The target was a PqqD family protein from unclassified Elusimicrobiota.

Target sequence: MPGAEAVTWRKTGDEAVILNLETSEYYSANETGTFIWEQLNAGRKAGRIAAALAEEYGIPSEQAQRDTQAFLADLARLKIIGPEALK

Starting antibody Fv, with its heavy (H:) and light (L:) chains each numbered sequentially: VH: EVQLVQSGAEVKKPGASVKVSCKASGYTSDFYIMHWVRQAPGQGLEWIGGIFPEKAKTYYRRKFQGRVTMTADTSTSTVYMELSSLRSEDTAVYYCARIDLLAPEGRHALAYWGQGTLVTVSS VL: DVQVTQSPSSLSASVGDRVTITCRSSQSVDSPYFRIGLSWYLHKPGKAPQLLIYDASKRASGVPDRFSGSGSGTDFTLTISSLQPEDFATYYCLQNRGFPLTFGQGTKVEIK

Computed backbone of the complex, before any changes:
Amino acid sequence: MPGAEAVTWRKTGDEAVILNLETSEYYSANETGTFIWEQLNAGRKAGRIAAALAEEYGIPSEQAQRDTQAFLADLARLKIIGPEALK
Amino acid sequence: EVQLVQSGAEVKKPGASVKVSCKASGYTSDFYIMHWVRQAPGQGLEWIGGIFPEKAKTYYRRKFQGRVTMTADTSTSTVYMELSSLRSEDTAVYYCARIDLLAPEGRHALAYWGQGTLVTVSS
Amino acid sequence: DVQVTQSPSSLSASVGDRVTITCRSSQSVDSPYFRIGLSWYLHKPGKAPQLLIYDASKRASGVPDRFSGSGSGTDFTLTISSLQPEDFATYYCLQNRGFPLTFGQGTKVEIK
């Protein structure tokens, strides 16, 4: 899990802009990714994030689970979060 | 709109150092990365490094590590790049280029460039 | 590090010609959730580079619609649909997902 010193971010419009201070990479997340990111930073686990995504956007639960897991896997691959966040 | 104005041309001897400034004006945010890019005669564009002033984090291309220093003075909205131990192959036009991380278009690419600073290294 | 390779290194064309330039990255620079870290620039001697295309396919403000970008994954294309006299310049792609930023070697578009 990244600490406050390893990742810095701000929201602009509907997008989170995330800078990984260790890898020097930065990312502009789309609206869906930003929603997931904000839930993650609020301390929510993947299952609860998926439920929130499904409710917020009115999409099927299975699709919300796939989208949430895919995004979290991308964040872990990019070293923005640790692999424990996938659980 | 952001405008970037660089310091003037420099002529240096091998072994010397050069420090180029890049001052931003216009509507800006404090959430940005300033990059430095050069073009030697007959060559393409080459990234040197960048600075994220908010955390004073610098990122240098490996070939410049140890010879380049980037600093920022946030009170004057100015970023500096210093290149030491100059060689003739360091002769180039040096550009600052800014990514404003909160700008709608400018956060995606190098939308804002300085006018360039010619640094000539000759005996 | 992500490397990018442009093709061709140079080309000769006439006003009105359709021109295509390709850029290949050594790793994928796209994502369904993040910005695409591939952009295109025009550069003329004595002037600063000018942003043409960001996110692989989005035209920057003020850029004529004869310029278009396409591609995904590792393969990207800049197209000029009808070359104008002011379009004779050197074109660069840039990987800007993260550091180090890496430019292609450039494609010089010359008048035939």

All structures and binding effects described here were computed, not measured.

The first trial made the mutations H:F31L/L:F34T/L:R35L, and the predicted consequence was weakened binding. In CDR-L1, L:F34 had rested against the target's Y27, A29, F71, L75 and L78 (target residues carry no prefix), whereas threonine reached only Y27 and S28. Next door, L:L35 kept a backbone hydrogen bond with S28 but lost arginine's bond to Y26. In CDR-H1, H:F31 had covered W9, R10 and V17, while leucine merely grazed R10. Lost hydrophobic contact was a plausible cause, and the starting design remained the running best.

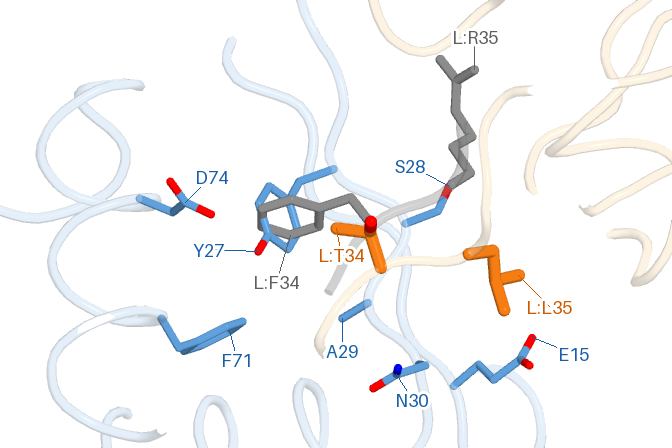
L:F34T/L:R35L near Y27, S28 and F71, with old side chains in gray, new ones in orange and target residues in blue. Only one of the repeated predictions is pictured each time, with dashes for its possible hydrogen bonds; some don't hold up in repeat predictions, and the text doesn't count them.

Applied to the starting design, H:D30W/H:F31Q/H:L101S was predicted to be highly detrimental to binding. H:D30 had made no steady contact, but H:F31 and, in CDR-H3, H:L101 had together covered W9, R10, V17 and Y26. Two polar replacements may have suited that surface poorly. However, the variant could not be placed reliably on the target, so there were no new contacts to check that idea against.

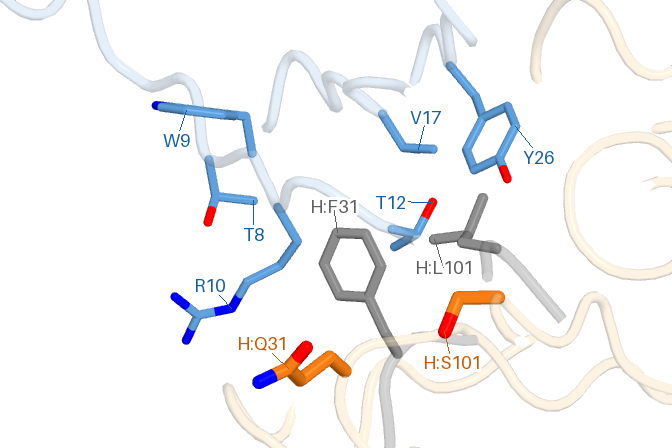
H:F31Q/H:L101S with the target's W9, R10, V17 and Y26.

Modelled binding under H:D30E/L:R35V was preserved, leaving the running best unchanged. H:E30 found no steady partner, just like the aspartate before it. L:V35 gave up arginine's contacts with Y26 but still lay against S28 and bonded to it backbone to backbone, while L:N96 picked up a hydrogen bond to Y26. A main-chain bond needs no particular side chain, which may explain the tolerance.

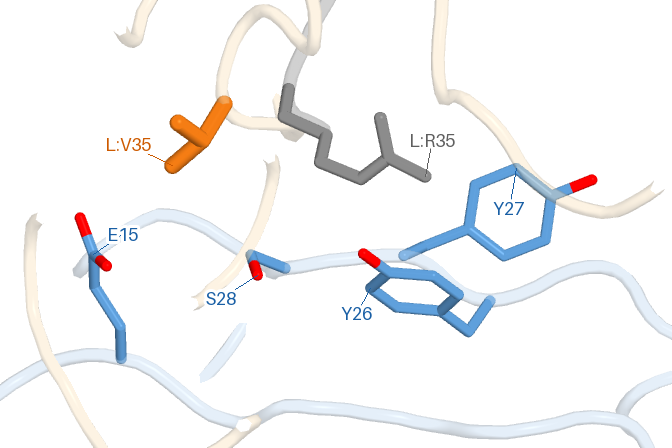
L:R35V beside the target's E15, Y26, Y27 and S28.

The computed consequence of H:R107N/L:S31R was essentially unchanged binding, and neither mutation was kept. In CDR-H3, asparagine lost arginine's salt bridge with E15 and its contact with T12, yet retained the hydrogen bonds to Y26 and S28. L:S31 had only brushed D74. Arginine there reached Y27 and L78, but also brought its positive charge near R77, so gains and losses may have cancelled.

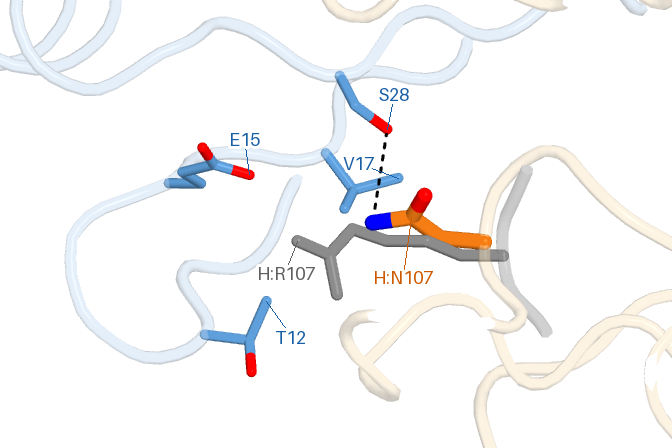
H:R107N among the target's T12, E15, V17 and S28.

Applied to the same binder, H:F31E/H:R107H/L:F99Q was predicted to be neutral for binding and was set aside. H:E31 traded aromatic packing for a salt bridge with R10. H:H107 touched V17 and still bonded to S28, while the salt bridge with E15 passed to L:R35. In CDR-L3, L:Q99 replaced packing against S24 with hydrogen bonds to T23, S24 and E25. New polar partners seemed to make up for the lost rings.

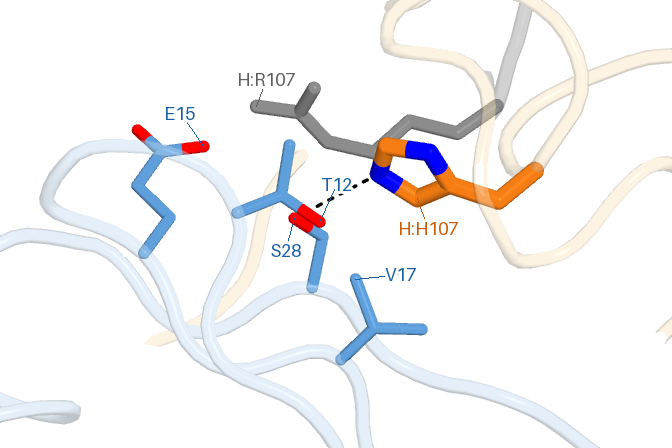
H:R107H with the target's T12, E15, V17 and S28.

Under H:L102D/L:S31E, predicted binding held steady, and the starting design stayed in place. H:L102, in CDR-H3, had leaned on R10 and T12, with a backbone hydrogen bond to T12. Aspartate exchanged all of that for a salt bridge with R10. L:E31 paired with R77 but sat close to the negative D74. With both charges present on this part of the target, either charge at L:31 apparently met some repulsion.

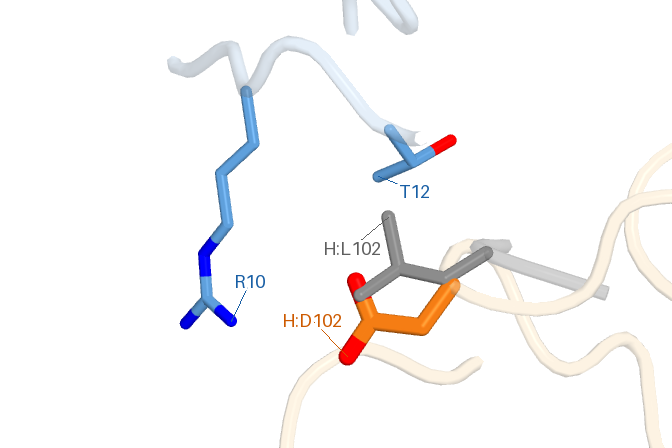
H:L102D next to the target's R10 and T12.

The expected consequence of H:R107K/L:Y33F was preserved binding, so the pair was not adopted. Lysine kept the E15 salt bridge without arginine's hydrogen bonds to Y26 and S28, and neighbouring H:H108 gained contact with Y27 and S28. In CDR-L1, removing the hydroxyl of L:Y33 cost a hydrogen bond to the D67 backbone. The ring still sat against A70 and F71 and the backbone bond with N30 survived, suggesting that the hydroxyl was dispensable.

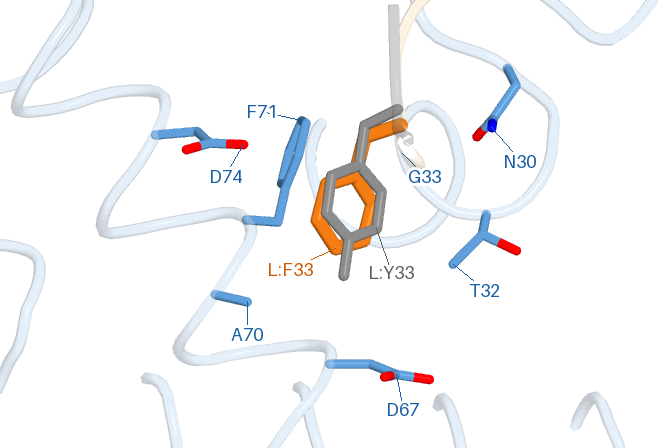
L:Y33F near the target's N30, D67, A70 and F71.

Applied to the starting design, H:F31W/L:Y33F was predicted to benefit binding, and it became the running best. The larger tryptophan kept W9, R10 and V17 and extended to T8. L:F33 held on to N30, A70 and F71 and added G33. The broader ring at H:31 was a tempting explanation, given the previous trial, but neither mutation was tested alone.

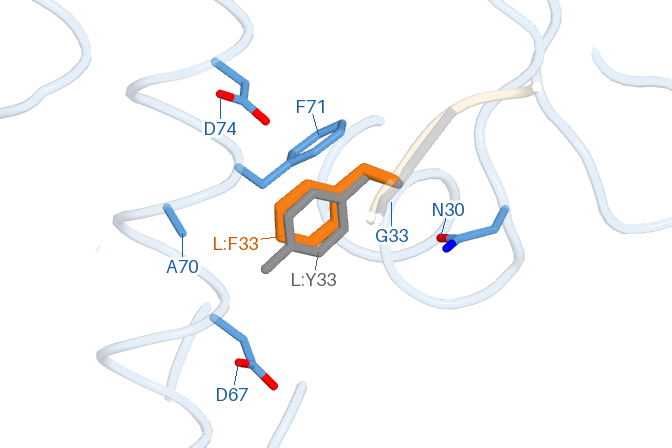
L:Y33F with the target's N30, G33, A70 and F71.

Modelled binding under H:E54Y/L:F99Y improved on that new running best, and both mutations were carried forward. In CDR-H2, H:E54 by now only skimmed R10, and tyrosine did no more. L:Y99 kept its ring against S24, extended to E25 and formed hydrogen bonds with both, a combination that plausibly suited this polar stretch of strand. H:H108 also gained contacts with Y26, Y27 and S28.

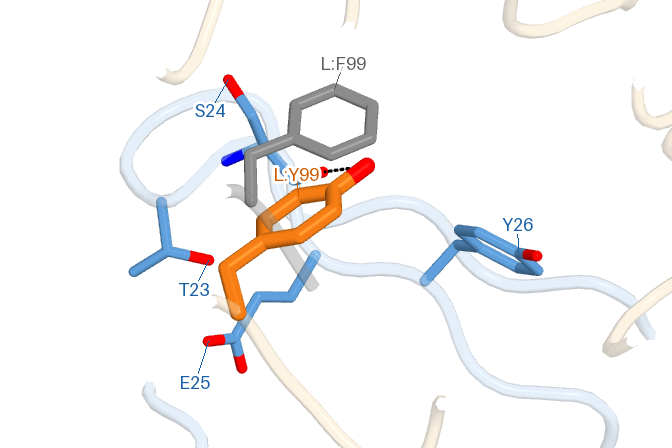
L:F99Y alongside the target's T23, S24, E25 and Y26.

The predicted consequence of H:Y54K/H:K57F/H:L102Y was strengthened binding, making this the running best. H:K54 had no steady partner. Nearby in CDR-H2, H:F57 left lysine's partner L21 to lie against T23 and S24. H:Y102 kept leucine's contacts with R10 and T12 and added V17, although H:W31 lost W9 and R10. The two new rings may have covered the target's strands more fully, but their separate contributions were unresolved.

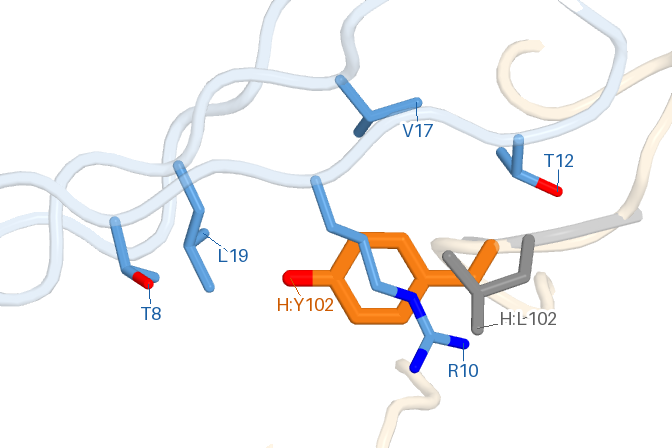
H:L102Y near the target's R10, T12 and V17.

Applied to that design, H:F57K/H:H108G/L:Y99M was predicted to be severely detrimental to binding and was dropped. H:K57 returned from T23 and S24 to L21. In CDR-H3, H:H108 had spanned Y26, Y27 and S28 and hydrogen-bonded to S28, whereas glycine offered only a backbone bond to Y26. L:M99 held S24 but lost E25. Removing three rings along one stretch of the target probably stripped away too much packing.

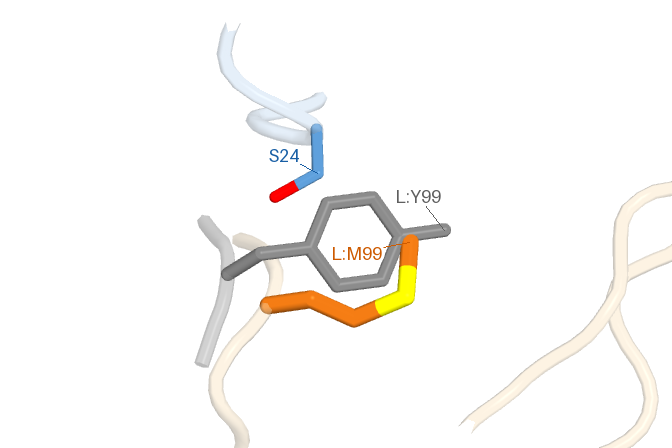
L:Y99M beside the target's S24, with the old binder overlaid on the new pose.

Computed binding under L:S31H/L:F33W was greatly impaired, so the running best stood. Histidine lost serine's faint contact with D74. Tryptophan retained most of phenylalanine's partners and even hydrogen-bonded to D74, but no longer touched G33. Farther away, H:F52 lost S24 and H:F57 lost T23. The bulkier ring may have disturbed the overall fit, though the contacts did not clearly explain so large a drop.

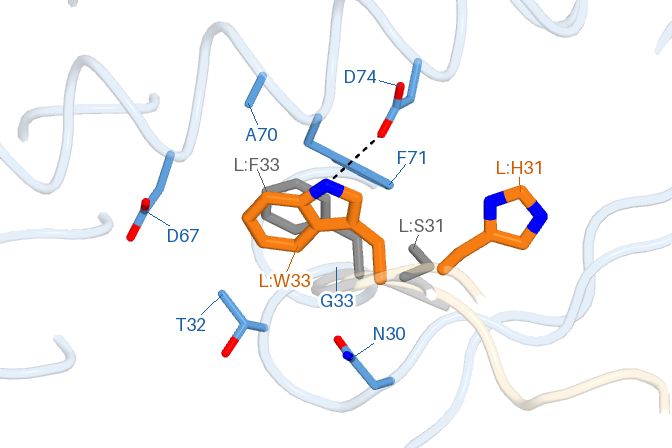
L:S31H/L:F33W with the target's N30, G33, F71 and D74.

For H:F52T/H:H108Y/L:F34Y, the predicted consequence was much weaker binding, and none of the mutations was kept. In CDR-H2, H:F52 had pressed against L19 and S24, while threonine hardly reached S24. H:Y108 bonded to E15 but abandoned Y26, Y27 and S28. L:Y34 kept phenylalanine's packing and added a hydrogen bond to D74. The visible losses lay in the heavy chain, and the new hydrogen bonds apparently did not repay them.

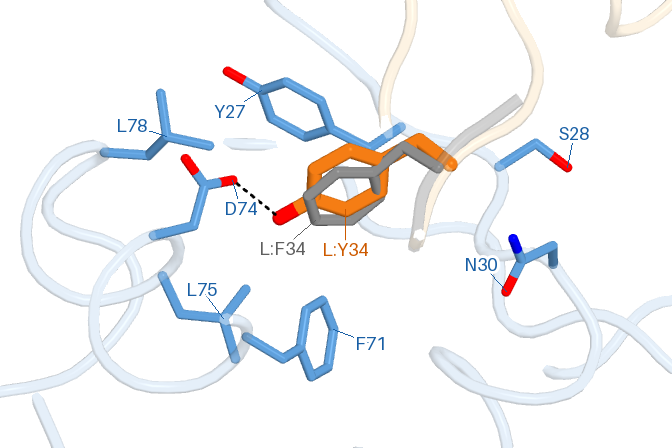
L:F34Y among the target's Y27, F71, D74 and L78.

Applied to the running best, H:F57Y/H:L101F was expected to harm binding substantially and was discarded. H:Y57 shifted from T23 and S24 to L21. H:F101 added T12, V17 and L19 to leucine's lone partner, Y26, but H:Y102 and H:R107 both lost V17. The larger side chain may have won its contacts by crowding its own loop, although the change at H:57 could also have been responsible.

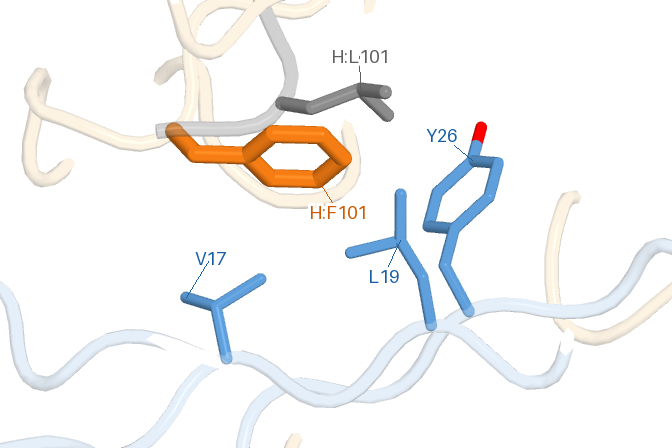
H:L101F near the target's V17, L19 and Y26.

Predicted binding under L:F34E/L:N96S was sharply impaired, leaving the running best in place. Glutamate made none of the contacts that L:F34 had with Y27, A29, F71 and L78. In CDR-L3, serine lost the hydrogen bond from L:N96 to Y26, and the whole binder shifted on the target. A charge is costly to bury among hydrophobic residues, which probably contributed.

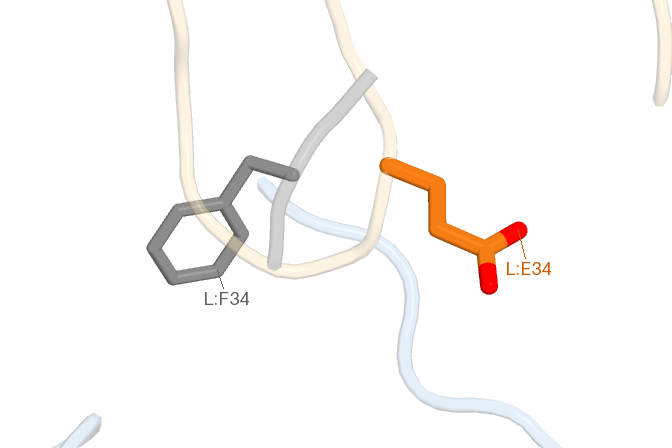
L:F34E with the old binder overlaid on the new pose and no target residue near enough to draw.

The overall best design carried H:F31W/H:E54K/H:K57F/H:L102Y/L:Y33F/L:F99Y. It had a confidently modelled interface and was predicted to bind far better than the starting design.

Its sequence: VH: EVQLVQSGAEVKKPGASVKVSCKASGYTSDWYIMHWVRQAPGQGLEWIGGIFPKKAFTYYRRKFQGRVTMTADTSTSTVYMELSSLRSEDTAVYYCARIDLYAPEGRHALAYWGQGTLVTVSS VL: DVQVTQSPSSLSASVGDRVTITCRSSQSVDSPFFRIGLSWYLHKPGKAPQLLIYDASKRASGVPDRFSGSGSGTDFTLTISSLQPEDFATYYCLQNRGYPLTFGQGTKVEIK

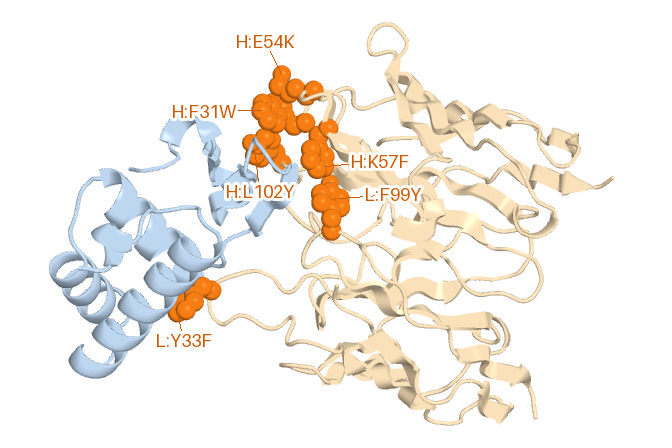
The whole final complex, with the target in pale blue, the binder in pale orange and side chains that differ from the start as orange spheres.

Taken together, the predictions favored aromatic coverage of two neighbouring surfaces. On the target's helical side, that meant phenylalanines at L:33 and L:34 against A70, F71, L78 and nearby Y27, with CDR-L1 backbone bonds to S28 and N30. Along the strands, it meant tryptophan at H:31, phenylalanines at H:52 and H:57, tyrosines at H:102 and L:99, and histidine at H:108, with H:L101 and L:N96 meeting Y26. Positions H:107 and L:35 accepted different side chains, and new salt bridges brought no clear gain.

Because the mutations came in groups, these preferences remained inferences. The predictions argued against small or charged residues at L:34, against shrinking H:52 or H:108, and against a small polar residue at H:101. They also set limits on size, since variants with bulkier side chains at L:33, H:101 or H:108 all fared much worse. The favored rings were those that fitted while leaving most of the surrounding interface intact.